The binder, a 63-residue minibinder, covered a patch of bacterial superoxide dismutase formed by helices and adjoining loops, where aromatic and aliphatic side chains lay among histidines and charged groups.

Target sequence: MFELPKLDYPYDALEPHIDAHTMEIHHLKHHQGYTDKFNAVLEKYPIIGSMPLENIFQKLNDLEIAEPDRQAIRNNGGGYINHKIFWQSMAPEKQIDHELIKEIETSFGSVENFKQQFSDIAKNQFGSGWAWLVRDQNNALKIYSLLNQDSPYTLGHTPIFNLDVWEHAYYLKYQNKRPDYVEAWWNVLKFL

Starting binder sequence: QLDEEELDEAFQQRIEQAFQEHQQEARNNGDGDGDDENQYRFDERLLDQIERLQQEFFEELQQ

Modelled complex:
């Protein structure tokens, strides 16, 4: 069974970029809700519940389970793992990853070009979803968005970080101004 | 039948309306006070409503 991850920082640590009430509600209510629903479906399948988290999504379409339960894992398990990655990718102080920066410069020309392309993907995601930086099966850097709670692990990709663009992630502070949220979030992404 | 762009516009209008009602409710129950616990309760209700509306929007897109 999976537990709601603890944050490495207090709920107000990402102010003024992500407001403390959003962080607390998003973590204690929304992420907890995904965690509870994920565990509820996994109780029906103890062997799957004992798998490494990433492997569940890598093998999602091959699991021997009922289709409504597969969809519940996709949505609620997706919500679980996506938020886990999200909290871990942010910090009140930068933890610069110089090797990742070199790879980004090679793949995108510059960190500035990378930030522009990633921001455009996040701003233009139609509906609820996530923007992603991943490594594909050839270990090449890729960026894209995925709808709802879909996971890059189902594509055979390995996530590096993500940005939540579900409206619940930003609406209290930013309302319909998702671009302002995306610009502010770069201040709290820890790797760059 | 609404296409995806029309569904998104309807969803955004519902979220904006929920936000306006939330702002009105906060004013009616507090005189712009700094009571963080009351504001947290109003904020929690709004974010729960937005989550529900997002789920409804997702279900409409799948049809």
């Amino acid at each position: 069974m999976f537990e709601l991850p603890k944050l490495d920082y207090p709920y107000d640590a990402l102010e003024p970029h992500i407001d403390a009430h959003t962080m607390e509600i998003h973590h204690l209510k929304h992420h907890q809700g995904y965690t509870d629903k994920f565990n509820a479906v996994l109780e029906k399948y103890p062997i799957i519940g004992s798998m490494p988290l990433e492997n569940i999504f890598q093998k999602l379409n091959d699991l021997e389970i009922a289709e409504p339960d597969r969809q519940a894992i996709r949505n609620n398990g997706g919500g679980y793992i996506n938020h886990k990655i999200f909290w871990q990718s942010m910090a009140p102080e930068k933890q610069i990853d110089h090797e990742l920066i070199k790879e980004i410069e090679t793949s995108f020309g510059s960190v500035e070009n990378f930030k522009q392309q990633f921001s455009d993907i996040a701003k233009n995601q139609f509906g609820s979803g996530w923007a992603w930086l991943v490594r594909d099966q050839n270990n090449a850097l890729k960026i894209y968005s995925l709808l709802n709670q879909d996971s890059p692990y189902t594509l055979g990709h390995t996530p590096i970080f993500n940005l939540d663009v579900w409206e619940h992630a930003y609406y209290l502070k930013y309302q319909n101004k998702r671009p302002d949220y995306v610009e502010a979030w770069w201040n709290v992404l820890k790797f760059l | 039948q609404l296409d995806e762009e029309e569904l998104d516009e309807a969803f955004q209008q519902r979220i904006e309306q929920a936000f306006q009602e939330h702002q009105q409710e906060a004013r009616n129950n507090g005189d712009g006070d700094g009571d963080d616990e009351n504001q947290y309760r109003f904020d929690e209700r709004l974010l729960d409503q937005i989550e529900r509306l997002q789920q409804e929007f997702f279900e409409e897109l799948q049809q």

Every structure and every effect on binding described here was computed, and none was measured. Each variant was made from, and compared with, the leading design at that point, called the template. Mutations always refer to binder residues.

## Variant 1: L47Y

L47, in the binder's second helix, rested against target I25, H168 and L172. L47Y was predicted to diminish binding sharply. The variant could not be placed reliably, perhaps because tyrosine was too bulky for this site.

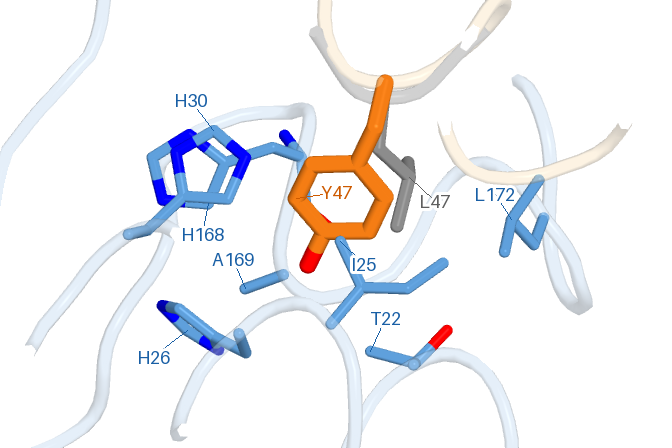
L47Y near target I25, H168 and L172, with the old side chain gray, the new one orange and target residues blue. Each close-up shows one of several predicted models, with close polar atoms joined by dashes; the text counts only contacts that most of the models share.

## Variant 2: D36R + L61T

In the second helix, D36 hydrogen-bonded to target H21 and L61 grazed target F126. D36R + L61T scored level with the template and was not kept. R36 only brushed H21 and T61 made no lasting contact, suggesting that neither original interaction was essential.

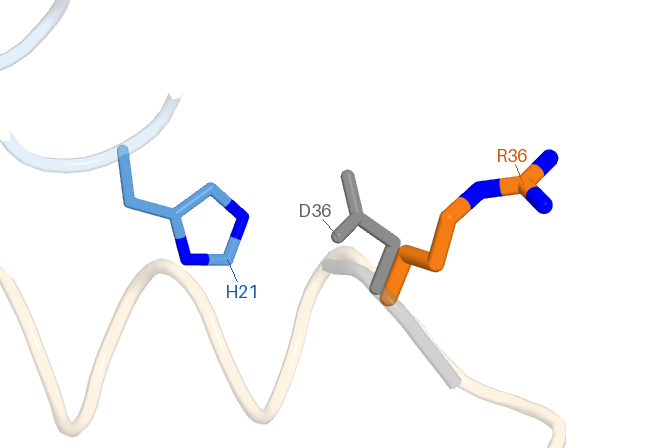
D36R beside target H21.

## Variant 3: F19L

F19, in the first helix, lay against target Y171 and Q175. With F19L, the design came out behind in the prediction. Its position on the target was uncertain; leucine may have been a poor substitute for a flat ring beside Y171.

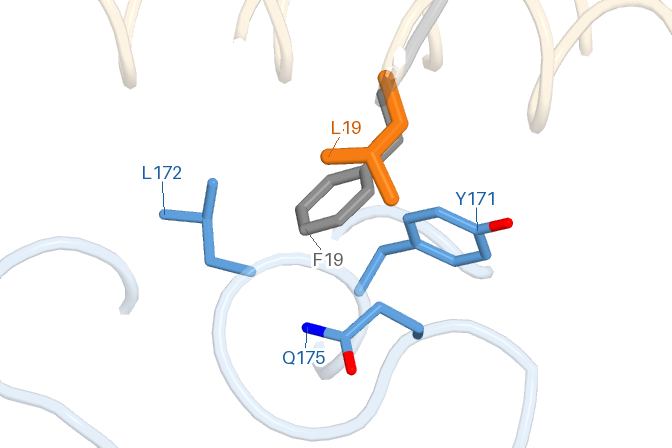
F19L with target Y171, L172 and Q175.

## Variant 4: F19V

F19V put a smaller, branched side chain in place of the same ring next to target Y171 and Q175. It scored below the template. Again no dependable complex emerged, suggesting that hydrophobicity alone was insufficient here.

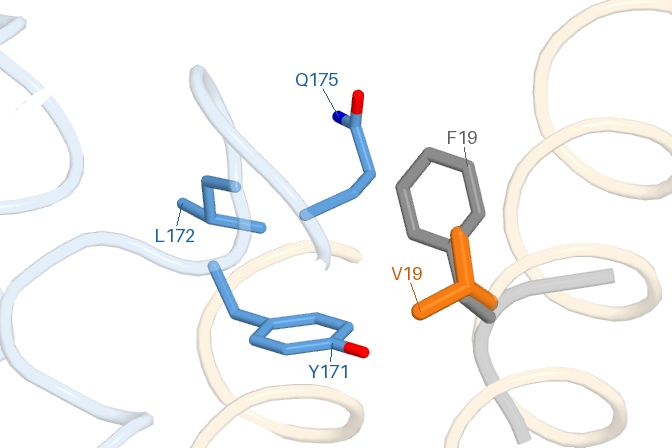
F19V with target Y171, L172 and Q175.

## Variant 5: L47D + Q54M

L47D + Q54M replaced the leucine facing target I25, H168 and L172, and a second-helix glutamine that touched target W166 and hydrogen-bonded to S128 and E167. The variant was far less likely to bind, by the model, and had no clear binding mode. Burying a charge at 47 and losing hydrogen bonds at 54 were both plausible causes.

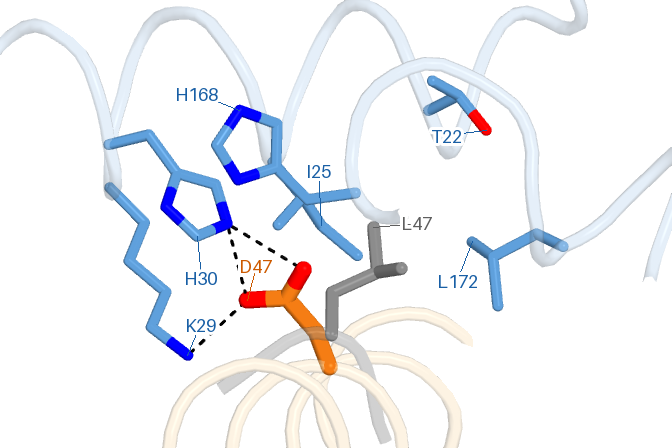
L47D among target I25, H30, H168 and L172.

## Variant 6: L47V

L47V shortened the side chain that met target I25, H168 and L172 while keeping it nonpolar. The mutation was predicted to diminish binding. The binder's placement was uncertain, possibly because valine could not span those residues as leucine did.

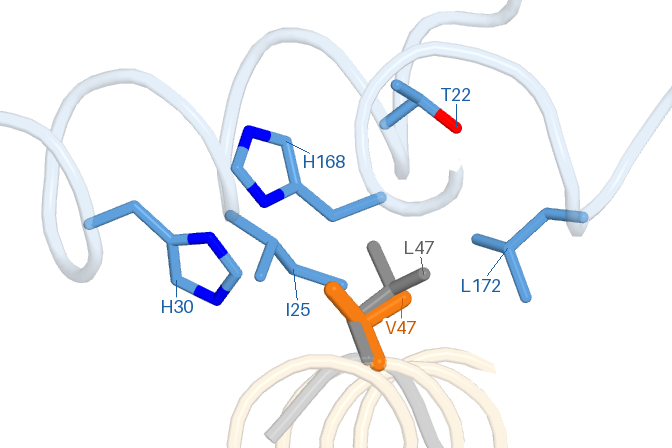
L47V near target I25, H168 and L172.

## Variant 7: I50A

I50, a helical turn beyond L47, contacted target E167 and Y171. I50A came out behind in the prediction. No reliable arrangement was found, and a lone methyl group probably left too much space unfilled.

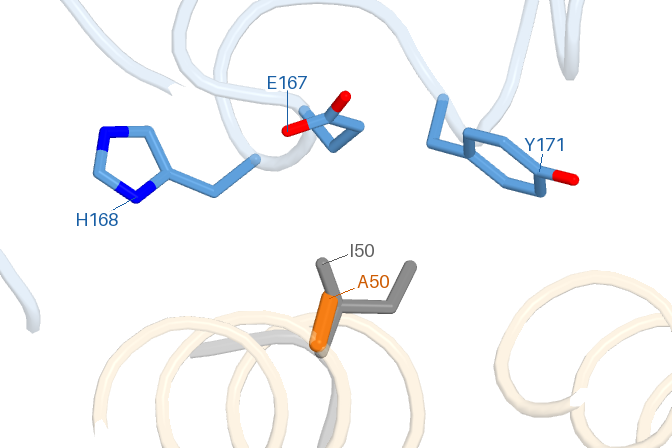
I50A with target E167, H168 and Y171.

## Variant 8: E16I + D43H

E16, in the first helix, skimmed target Y171, while D43, in the second, hydrogen-bonded to target H21 and touched L172. E16I + D43H scored below the template. The complex was poorly defined; losing the aspartate's hydrogen bond may have mattered, although E16I could also have contributed.

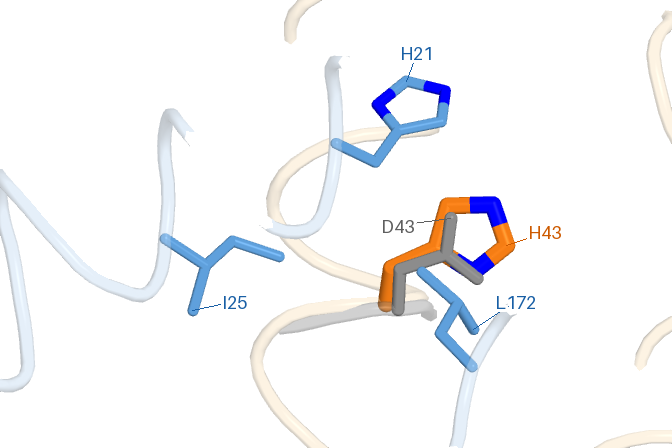
D43H near target H21, I25 and L172.

## Variant 9: E5M + D43I

E5M + D43I altered a first-helix residue in marginal contact with target F126, along with the aspartate bonded to target H21. By the model, this variant was less likely to bind, and its placement was unresolved. Setbacks with both D43 replacements pointed to a role for the aspartate, though neither was tested alone.

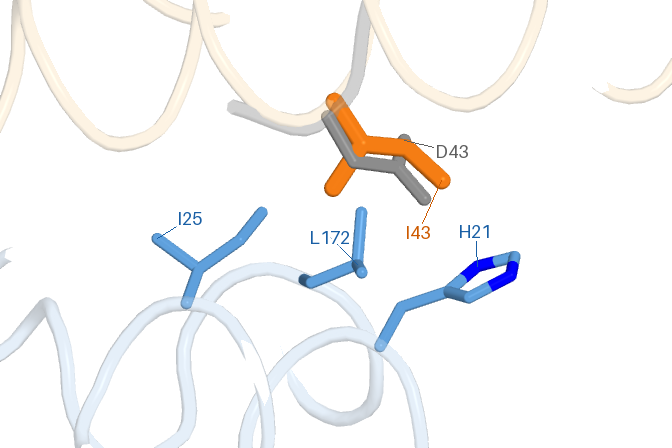
D43I near target H21, I25 and L172.

## Variant 10: I50V + F58M

I50 lay against target E167 and Y171, and F58, late in the second helix, against target N148. I50V + F58M was predicted to boost binding and became the template. V50 kept only E167 and binder L47 lost target H168, but M58 reached G127 and S128 as well as N148. Flexible methionine may have fitted these loops more closely, although the mutations' effects were not separated.

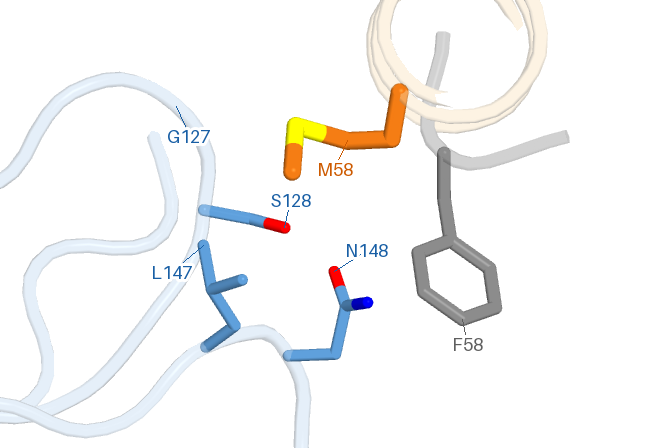
F58M with target G127, S128, L147 and N148.

## Variant 11: L46F + Q55Y

In the second helix, L46 scarcely reached target L172, and Q55 had no consistent partner. L46F + Q55Y scored above the template and replaced it. F46 settled against Y171 and L172, while Y55 touched W166 and hydrogen-bonded to Y34 and N75. Binder L47 regained contact with target H168 and L172, and binder E51 lost a hydrogen bond to H168. Either new ring, or both, may have helped by covering unused surface.

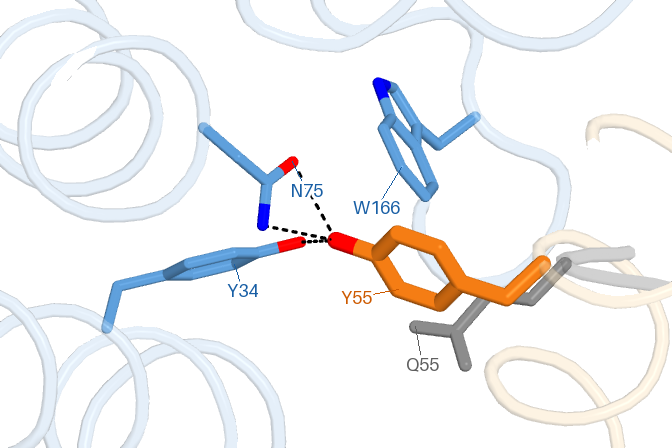
Q55Y with target Y34, N75 and W166.

## Variant 12: Q54E

In this template, Q54 touched target W166 and hydrogen-bonded to S128, E167 and H168, including the H168 backbone. Q54E came out ahead in the prediction and was carried forward. E54 lost the bonds to S128 and the E167 side chain, but kept those to H168, nestled against that residue and gained a bond to the E167 backbone. A carboxylate accepts hydrogen bonds well from backbone amides, which apparently outweighed the nearby negative charge of E167.

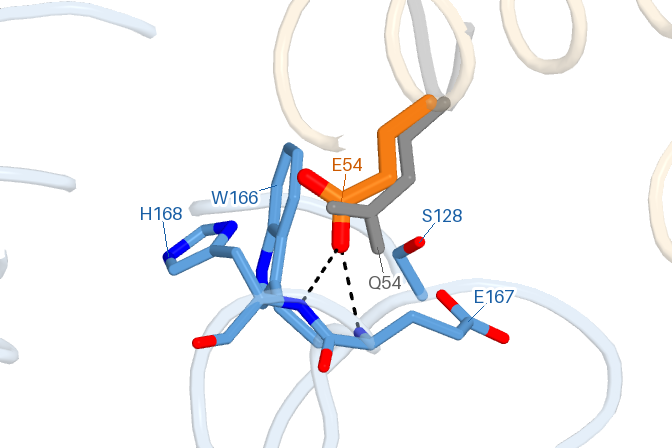
Q54E with target S128, W166, E167 and H168.

## Variant 13: F19Y + M58Q

F19Y + M58Q added polarity to the ring beside target Y171 and Q175 and to the side chain touching target N148. Predicted binding was essentially unchanged, so the template stayed. Y19 and Q58 kept those contacts and added hydrogen bonds to Q175 and N148, respectively, which perhaps merely replaced bonds to water. Tolerance of tyrosine, unlike leucine or valine, supported an aromatic preference at 19.

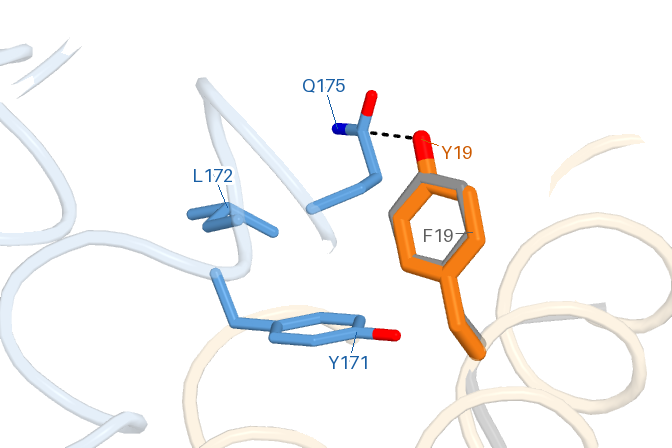
F19Y with target Y171, L172 and Q175.

## Variant 14: E44I + F57Y

In the second helix, E44 touched target I25 and formed a salt bridge with K29, while F57 leaned on target F126. E44I + F57Y was less likely to bind, by the model. I44 still touched I25 and K29 but could not pair with the charge, and Y57 contacted G127 instead of F126. Either loss could have explained the decline.

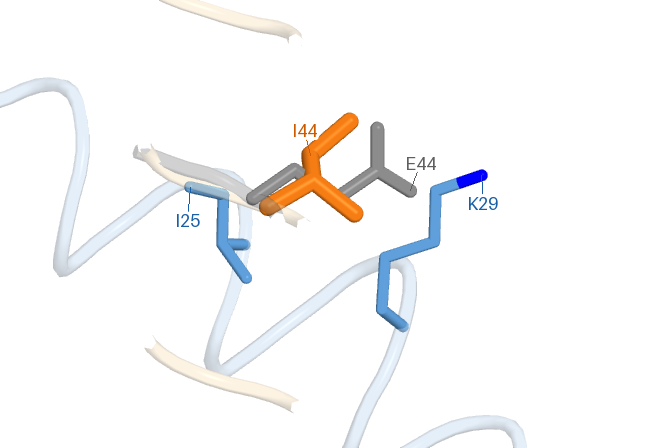
E44I with target I25 and K29.

## Variant 15: F46E + L47R

F46 covered target Y171 and L172, next to L47 on I25, H168 and L172. F46E + L47R scored far below the template. No trustworthy complex was obtained, probably because charged groups were ill suited to this largely nonpolar patch.

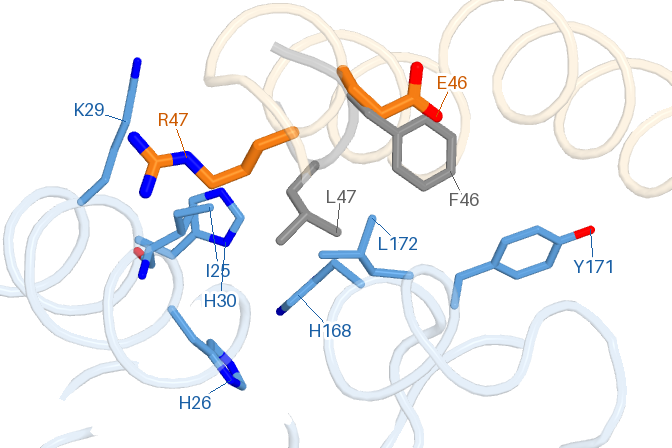
L47R and F46E, with the variant overlaid on the earlier design's pose, near target I25, H168, Y171 and L172.

## Variant 16: Q39L + E51Q

In the second helix, Q39 contacted target H21 and E51 contacted target H30. Q39L + E51Q came out about even in the prediction and was set aside. L39 only grazed H21, while Q51 stayed against H30, suggesting that the charge at 51 was dispensable.

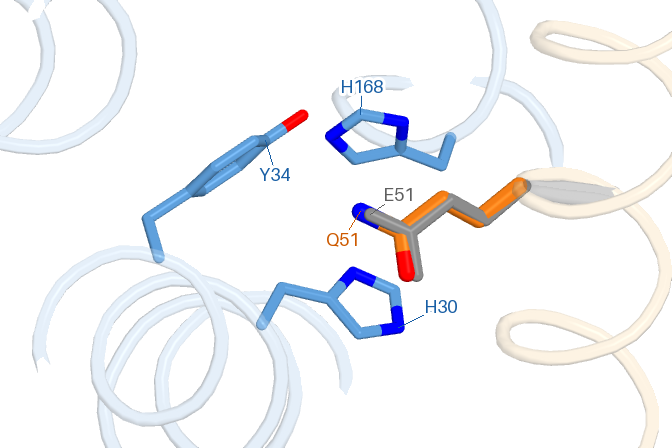
E51Q with target H30, Y34 and H168.

## Variant 17: F11H

F11, in the first helix, pressed against target E167. F11H was predicted to boost binding and was adopted. H11 kept that contact and added a hydrogen bond to E167, while binder E54 recovered its bond to target S128. A ring able to donate a hydrogen bond probably suited the carboxylate better than a nonpolar one.

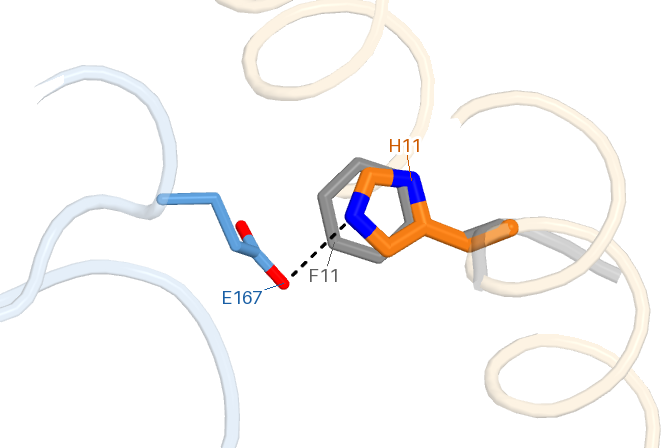
F11H beside target E167.

## Variant 18: E4P + Y40F

E4, early in the first helix, touched target F126, and Y40, in the second, lay across target H21, E24 and I25. E4P + Y40F scored much the same as the template and was not retained. Both new residues kept those contacts, so the Y40 hydroxyl appeared unnecessary. Elsewhere, binder M58 gained target G127 and S128, and binder D36 lost its hydrogen bond to H21.

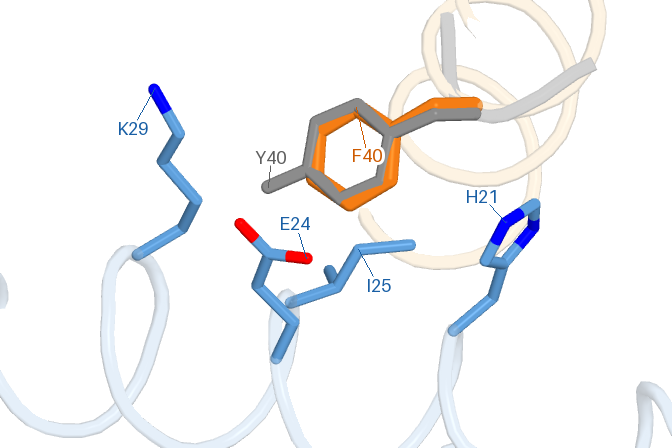
Y40F with target H21, E24, I25 and K29.

## The final design

The best design was variant 17, carrying F11H + L46F + I50V + Q54E + Q55Y + F58M. It scored far above the starting binder, and its interface was modelled with confidence.

Final binder sequence: QLDEEELDEAHQQRIEQAFQEHQQEARNNGDGDGDDENQYRFDERFLDQVERLEYEFMEELQQ

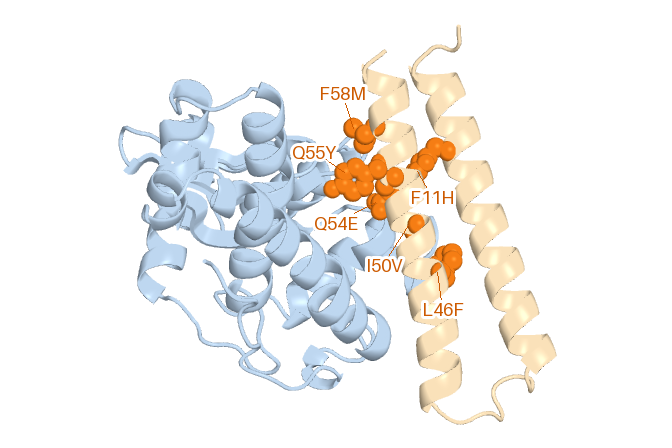
The final complex, with the target pale blue, the binder pale orange and side chains that differ from the start as orange spheres.

## What the predictions favored

The predictions favored leucine at binder position 47, against target T22, I25, H168 and L172, and an aromatic ring at 19, beside Y171. Around target E167 and H168, they preferred histidine at 11 and glutamate at 54, each supported by a single mutation. Paired mutations supported F46 on Y171 and L172, Y55 by Y34, N75 and W166, and V50 with M58. Evidence for keeping D43 near H21, E44 near K29 and F57 on F126 also came only from pairs.

Binder positions 4, 36, 39, 40, 51 and 61 tolerated the replacements tried. The changes to avoid, by the model, were a smaller, bulkier or charged residue at 47, an aliphatic residue at 19 and alanine at 50.